Side-chain changes in a nanobody designed against a TetR family regulator

The target was a TetR family transcriptional regulator from Actinomycetes.

Target sequence: MTSDVASRLRRAPRQERSRAMVDRILDAGEQMLIAHGFDGASTNRIAAAAGISPGSLYQYFPNKDAIAAAVIDRFSDQLSARVAARVSERLDQPAPDYVRESIAALIEALDVHPEFLRAVMEQTPRLGTGSKLVAFEQRIGELTVAYLTINKRQVRTDVTVDVAAWMLVRMVEHLCVRYILDQPSIEREKFIDEVTLMALNYLRPWPTPPEDCFGSPR

Starting nanobody, numbered sequentially rather than by an antibody scheme: QVQLQESGGGLVQAGGSLRLSCAASGRTFSAALMGWFRQAPGKEREFVTAIFISFDATNYADSVKGRFTISRDNAKNTAYLQMNSLKPEDTAVYYCAGIFSDPNNPGRLFLYWGQGTQVTVSS

The predicted pose of the binder on its target:
Amino acid sequence: MTSDVASRLRRAPRQERSRAMVDRILDAGEQMLIAHGFDGASTNRIAAAAGISPGSLYQYFPNKDAIAAAVIDRFSDQLSARVAARVSERLDQPAPDYVRESIAALIEALDVHPEFLRAVMEQTPRLGTGSKLVAFEQRIGELTVAYLTINKRQVRTDVTVDVAAWMLVRMVEHLCVRYILDQPSIEREKFIDEVTLMALNYLRPWPTPPEDCFGSPR
Amino acid sequence: QVQLQESGGGLVQAGGSLRLSCAASGRTFSAALMGWFRQAPGKEREFVTAIFISFDATNYADSVKGRFTISRDNAKNTAYLQMNSLKPEDTAVYYCAGIFSDPNNPGRLFLYWGQGTQVTVSS
């Protein structure tokens, strides 16, 4: 159980069985969000799917908003964990390989539950401030700052590593989410190659503009 | 503000061992990564090893794999670098680095560097 999920609980679990019950409630919540959307996912339906009474459910979560938020936080943590598992041991590899593998890992992770991704991104109202994938953005941001710091020679000097990481994580996340949900007529390998190119060009040192691009220098 | 302070450097004969420490102090930001870089005279700073606290994962440069081990004491906010089977090529100033997040704004990340500690490996 992650720290984000724990912050959504009415009380922290005290035993392994309580942590397992929280996971069962979140699994049921995920199923209900997929099947019925947020409006149709009631605490009664979630409790029934988890095999517990509504009263027992309320010992863990005060309402369906808290359950949905915890489900989303767990999903966000799972996304970051899947991407990190693919790339965290490869931080010294060249940027073309690292970036492409990171994007491929994210696409694979998002594609595990595309109906749930849609339920989260399009069919569940914002349940707090900020991004729905805030834990993912924070965790992958940390990884990206580390990568860019280790490989600073491959990063243009007129951007700081923290700014570059913030920009790249949000650009890649948005494009990958939309690719899975909108299903454009773009082959997956081609999509990955194009987003990789965008990230590499953003990071690459730009040549000094030729003086004749704007006439005489001012 | 976070301050990083290295200790444990010195002179050692080839084949010997040293243990470096990096203590983080100052205002409480959450550590996301702690690691080590080194810079030999006339060369650019290069990556040695890092530990990702968020993912409990380690990375090593190829030149040190099997000889160096990074570890962390979470209670003391300290990272350690055990360097075994040292070679003259390992002679460098070793810098601790850390990536920290602002607990009030987790999207803001800060990179801090220590002052460096000299490691000299004689033949």

All structures and binding outcomes here were predicted by computer, not measured.

1. L33M gave a predicted gain and became the incumbent. In CDR1, Leu33 had only grazed target Ala146, and Met33 held no steady target contact. Elsewhere, binder Phe55 picked up target Leu143, while binder Leu109 left target Val145. The benefit may have been indirect, since the methionine's own contacts did not explain it.

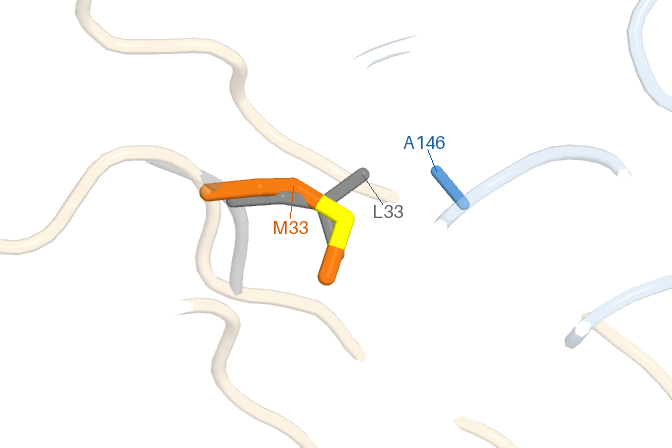
L33M is shown beside target Ala146, with the old side chain gray, the new one orange and the target blue. Throughout, dashed lines are the polar contacts of just the one model drawn; the text counts only contacts that most of the models share.

2. With I99F, the modelled interface deteriorated sharply, and the change was dropped. Ile99 in CDR3 had rested against target Val145 and Ala146, whereas phenylalanine met Val145 and Thr149. Binder Leu109 and Trp113 lost target Gly141 and Thr149, respectively. The ring was probably too bulky to sit against this helix without disturbing its neighbors.

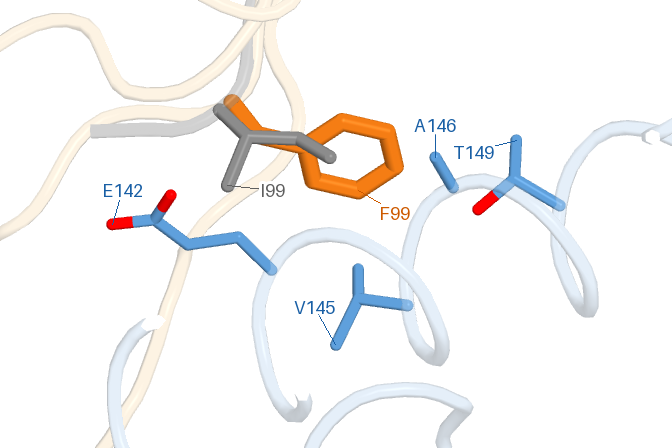
I99F is shown with target Glu142, Val145, Ala146 and Thr149.

3. F55N, N59W and S101V together were strongly disfavored by the calculation. In the incumbent's CDR2, Phe55 lay against target Ser80, Ala84, Arg139 and Leu143, while Asn59 hydrogen-bonded to the target's Ser88 backbone and touched Glu89 and Leu91. Ser101 in CDR3 only brushed target Gln138. The variant could not be placed reliably on the target. Disruption of the CDR2 contacts was a plausible cause, though no change was isolated.

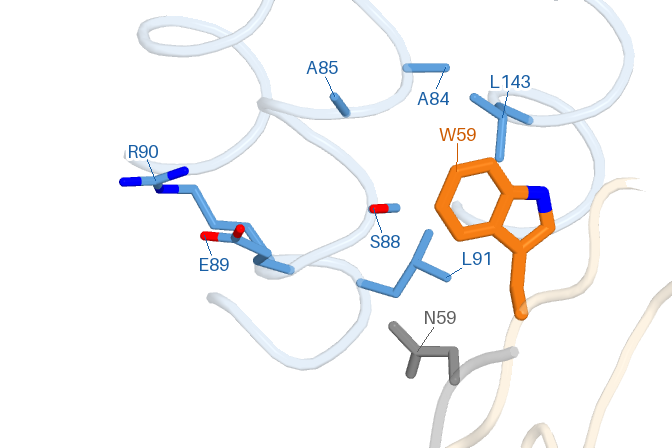
N59W is shown among target residues including Ser88, Glu89, Arg90 and Leu91.

4. A32Y caused a large predicted loss. Like Ala32, the tyrosine in CDR1 touched target Glu142, and it added packing and a hydrogen bond with target Gln138. Binder Arg108 also gained a salt bridge to target Asp162. These additions did not explain the loss, although so large a ring may have strained a site previously filled by a methyl group.

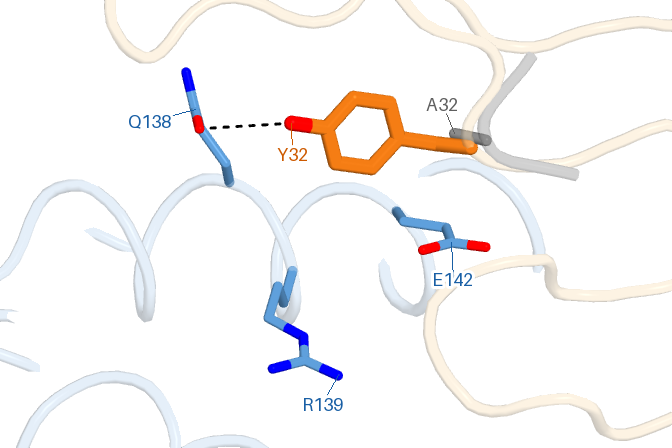
A32Y appears with target Gln138, Arg139 and Glu142.

5. The predicted effect of A32I with S101H was strongly negative. Binder Ile32 scarcely reached target Glu142, where alanine had packed, and His101 lost serine's faint contact with target Gln138. The nanobody shifted, separating its Asn59, Leu109 and Trp113 from target Leu91, Gly141 and Thr149, respectively. Added bulk at either position could have displaced it.

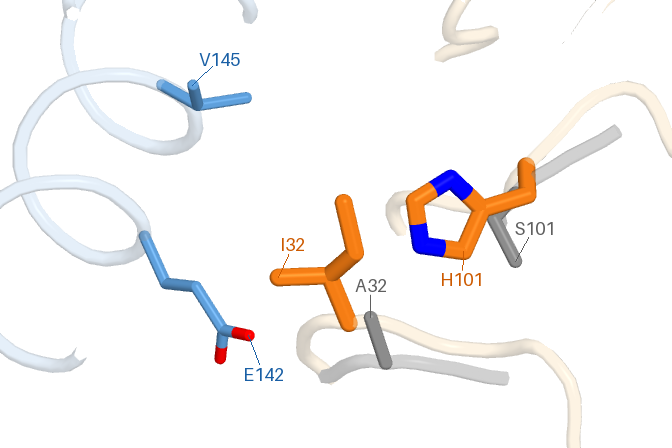
A32I and S101H are shown near target Glu142 and Val145, with the old binder laid onto the new pose.

6. Combining A32T, A57T and S101R made the modelled interaction weaker. Binder Thr32 kept the contact with target Glu142, Thr57 in CDR2 just reached target Ser88, and Arg101 formed a salt bridge with Glu142. The charges were complementary and the contacts offered no clear reason for the loss. The incumbent still carried only L33M.

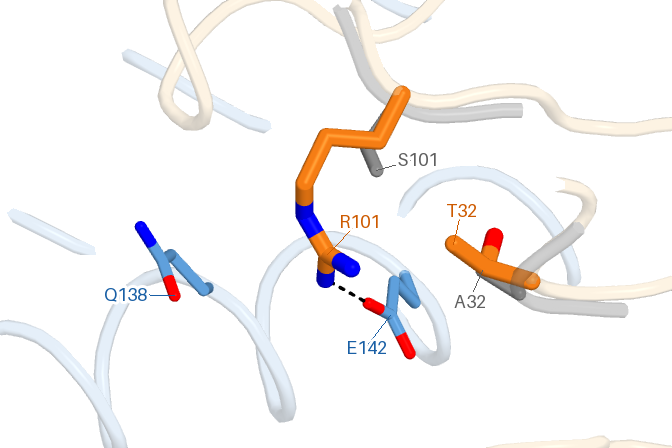
S101R and A32T appear beside target Gln138 and Glu142.

7. F52L with L109Y improved the modelled interface, and both were carried forward. In CDR3, Tyr109 retained leucine's contacts with target Gly141 and Glu142, added Val145 and Asp162, and hydrogen-bonded to the backbone of Gln138 and Glu142. Tyrosine offers both a broad ring and a hydroxyl, which may have suited this helix surface. In CDR2, the smaller Leu52 kept target Leu91 but exchanged Leu143 and Ala146 for Ser88. Binder Met33 now reached target Ala146, binder Ala57 met target Ser88, and binder Asn59 bonded to the target's Arg90 backbone. Either change, or both, could have supplied the gain.

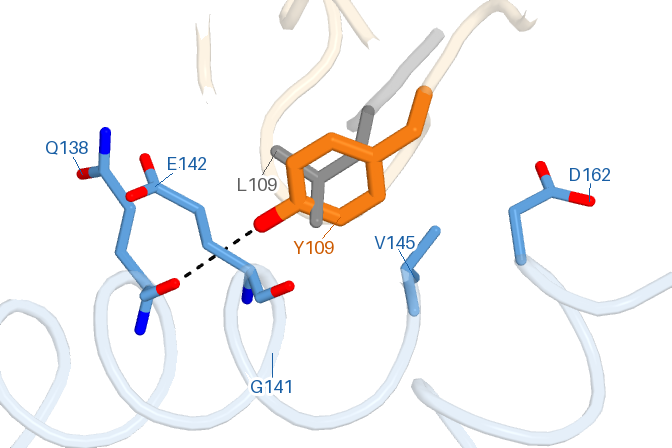
L109Y is shown with target Gln138, Gly141, Glu142, Val145 and Asp162.

8. The reversion L52F, paired with D56S, produced a predicted loss. Binder Phe52 regained target Leu143 and Ala146, but Met33 lost its hold on that alanine, and the links from binder Ile99 to target Thr149 and binder Arg108 to target Asp162 disappeared. Binder position 56 made no steady target contact in either form. This suggested that leucine fitted better at 52, though a cost from D56S could not be excluded.

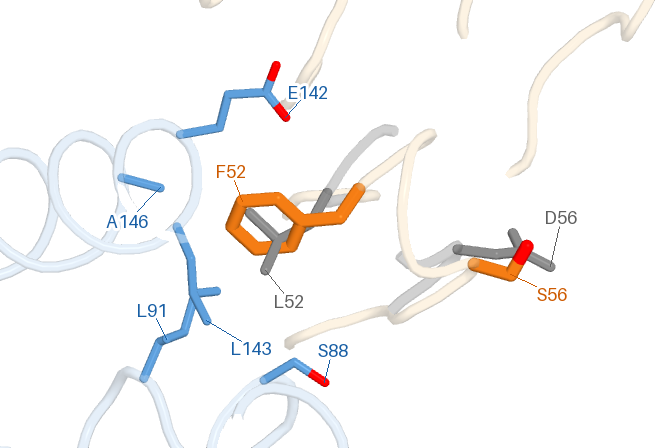
L52F and D56S appear with target residues including Ser88, Leu91, Leu143 and Ala146.

9. The calculation disfavored D56Y with A57R. Binder Tyr56 stayed clear of the target, while Arg57 replaced alanine's packing against target Ser88 and Glu89 with a hydrogen bond and a salt bridge. Meanwhile, binder Leu52 lost Ser88, and binder Asn59 lost Glu89 and its bond to the target's Arg90 backbone. The new polar contacts may not have repaid the disturbance to the rest of CDR2.

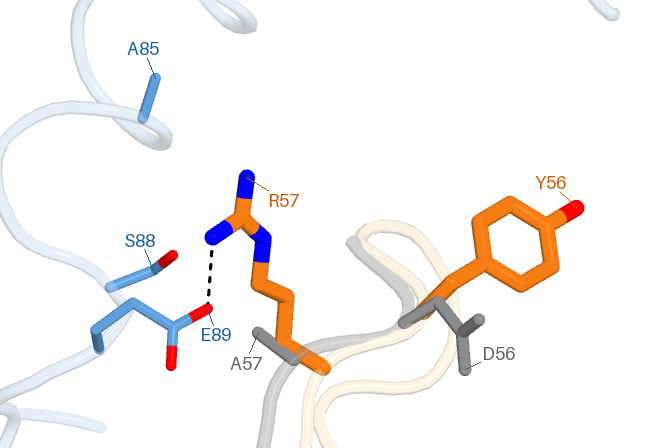
A57R and D56Y are shown near target Ala85, Ser88 and Glu89.

10. F55L and R108I together had a negative predicted effect. Binder Leu55 kept target Ala84 and Leu143 but lacked phenylalanine's contact with Arg139. In CDR3, uncharged Ile108 gave up arginine's packing and salt bridge with target Asp162 and found no replacement. Either loss could have mattered, and neither change was kept.

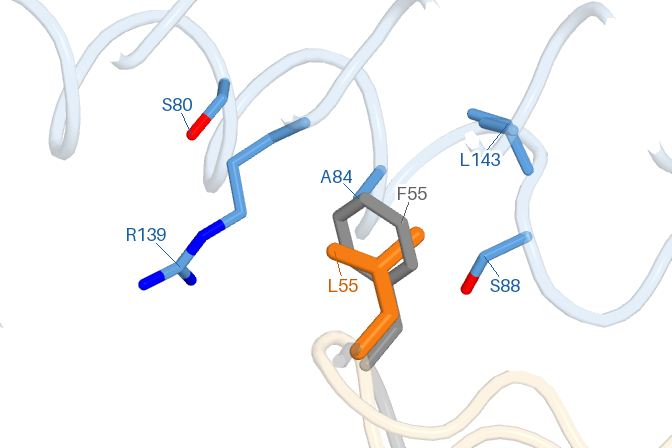
F55L is shown with target Ser80, Ala84, Ser88, Arg139 and Leu143.

11. Pairing F55L with I99N left the prediction about level, so the incumbent stayed. Here binder Leu55 touched target Ala84 and Arg139 but not Leu143. Binder Asn99 kept target Val145, lost Ala146 and replaced isoleucine's packing on Thr149 with a hydrogen bond. Binder Met33 and Phe110 gained target Thr149 and Asp162, respectively. Leucine at 55 and a compact polar residue at 99 thus seemed tolerable together, although opposing effects might have cancelled.

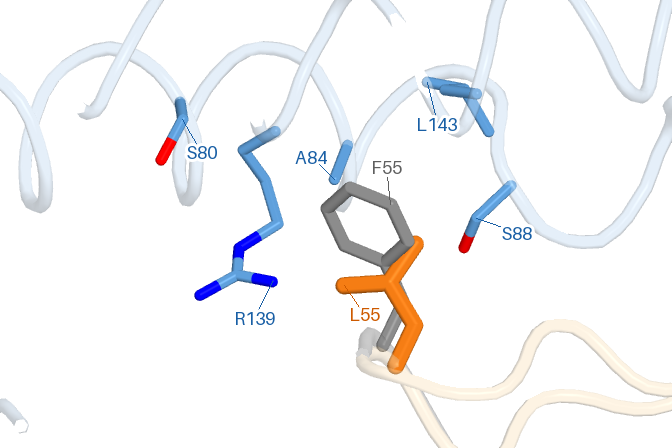
F55L appears among target residues including Ala84, Arg139 and Leu143.

12. S54P made no appreciable difference to the modelled interaction and was not retained. Ser54 in CDR2 had hydrogen-bonded to target Glu142, whereas proline, lacking a hydroxyl, leaned against target Arg139. Binder Ser101 took up a hydrogen bond to Glu142, possibly compensating, while the salt bridge from binder Arg108 to target Asp162 was lost.

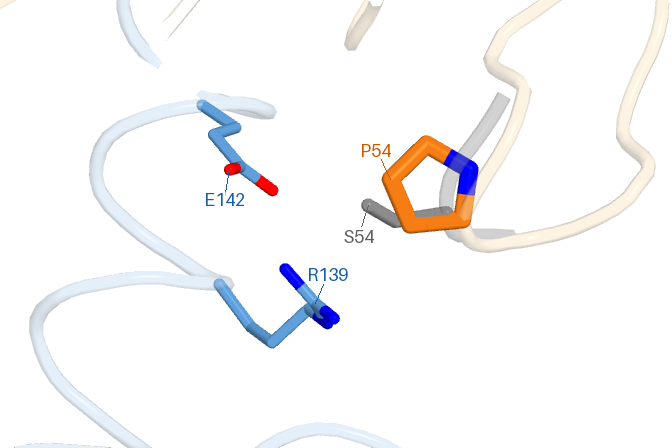
S54P is shown beside target Arg139 and Glu142.

13. G107A was essentially neutral in the calculation, leaving the incumbent in place. Gly107 in CDR3 had skimmed target Asp162 and Trp166, and alanine made only glancing contact with Trp166. An extra methyl group apparently mattered little at this edge of the interface.

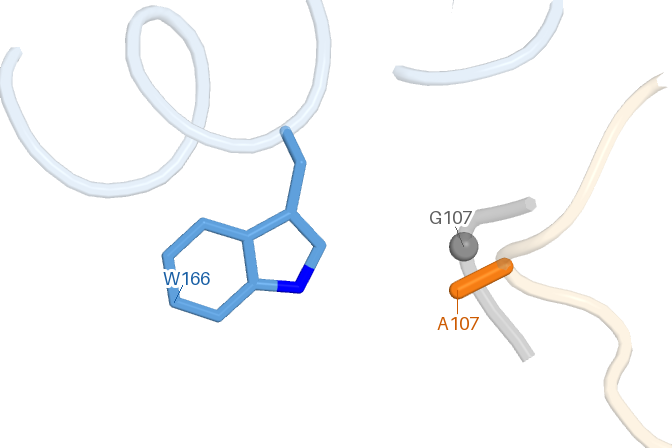
G107A appears next to target Trp166.

14. A32N brought neither a clear predicted gain nor a loss, and was not adopted. Binder Asn32 preserved the packing against target Glu142 and added a hydrogen bond to it, while binder Ser54 bonded to target Arg139. However, binder Tyr109 lost target Gly141 and its bond to the Gln138 backbone, which may have offset the additions.

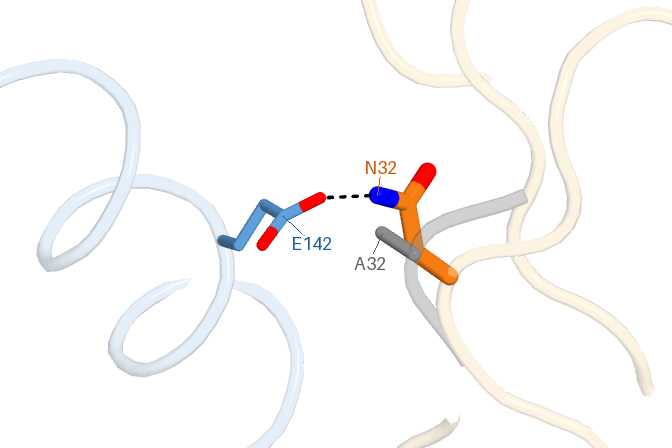
A32N is shown with target Glu142.

15. The modelled interaction became much weaker with M33Y. Binder Tyr33 kept methionine's contact with target Ala146 and extended to Ile150, but binder Leu52, Ile99 and Arg108 lost target Ser88, Thr149 and Asp162, respectively. A rigid ring probably crowded a site that flexible methionine could adapt to, loosening both CDR2 and CDR3.

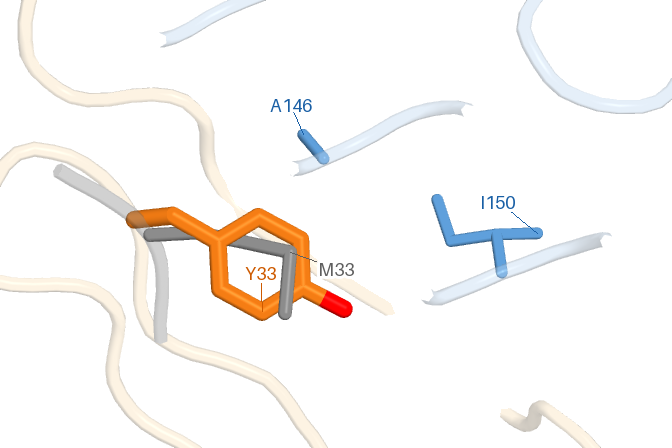
M33Y is shown beside target Ala146 and Ile150.

16. S30R, A32T and S54R were favored by the calculation and entered the incumbent together. Ser30 in CDR1 had made no lasting target contact, but Arg30 formed a salt bridge with target Glu142. Binder Arg54 replaced serine's hydrogen bond to that glutamate with another salt bridge, and Thr32 packed against it as alanine had. Arg54 also lay against target Arg139 despite their like charges, and binder Tyr109 lost target Gly141. Positive charge around Glu142 plausibly outweighed those costs, though the individual contributions were not separated.

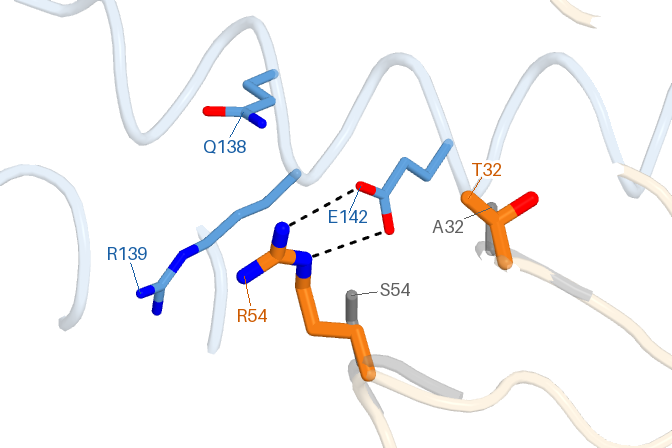
S54R and A32T appear with target Gln138, Arg139 and Glu142.

17. L52A, R54Q and F55T led to a large predicted loss and were discarded. No dependable binding arrangement emerged. In the incumbent, Leu52 had covered target Ser88 and Leu91, Arg54 had paired with target Glu142, and Phe55 had rested on target Ala84, Arg139 and Leu143. Stripping both hydrophobic surface and charge from CDR2 probably left too little to position it.

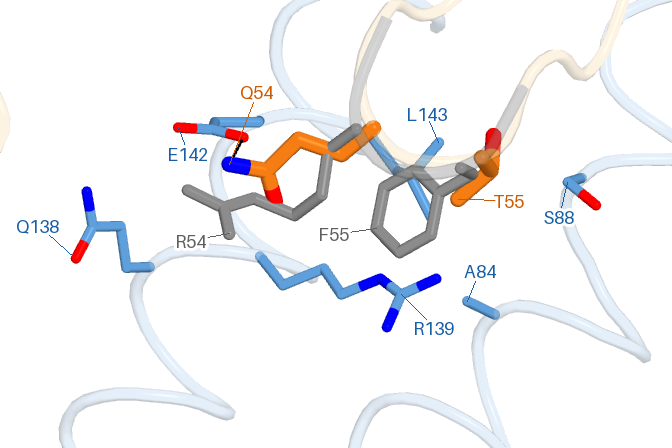
F55T and R54Q are shown with target residues including Ala84, Arg139, Glu142 and Leu143.

The best design overall was variant 16, carrying S30R, A32T, L33M, F52L, S54R and L109Y. It showed a large predicted gain over the start, and its interface was modelled with confidence.

Final sequence: QVQLQESGGGLVQAGGSLRLSCAASGRTFRATMMGWFRQAPGKEREFVTAILIRFDATNYADSVKGRFTISRDNAKNTAYLQMNSLKPEDTAVYYCAGIFSDPNNPGRYFLYWGQGTQVTVSS

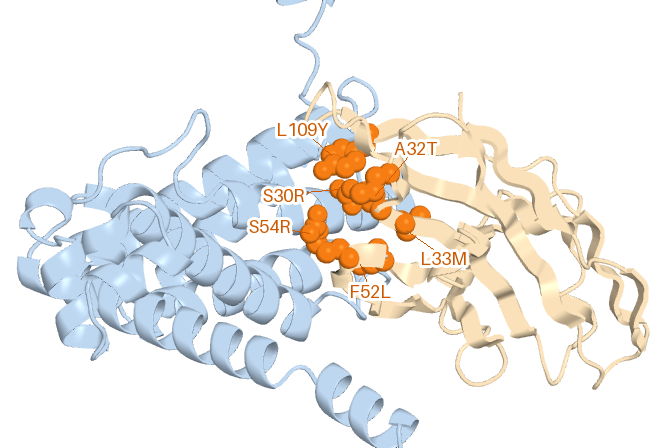
The whole final complex is shown with the target pale blue, the binder pale orange and the side chains that differ from the start as orange spheres.

For this target, the predictions favored close hydrophobic packing bordered by complementary charges. In CDR2, that meant leucine at 52 against target Ser88 and Leu91, a sizeable hydrophobic residue at 55 against target Ala84, Arg139 and Leu143, and a small Ala57 beside Asn59, which bonded to the target's loop backbone. Around target Glu142, the favored combination was arginine at binder positions 30 and 54 with a compact residue at 32. Binder Met33 covered target Ala146, Ile99 met target Val145 and Thr149, and Tyr109 spanned target Glu142, Val145 and Asp162. Binder Arg108 paired with Asp162, while framework Glu44 and Phe47, never varied, met target Arg153 and Ile150.

The predictions argued against the aromatic rings tried at binder positions 32, 33 and 99, and against combinations that made position 55 small and polar. Every variant that replaced binder Ser101 also lost ground, though always alongside other changes. A new hydrogen bond or salt bridge was not enough to ensure a predicted gain, particularly when neighboring residues gave up contacts in the same variant.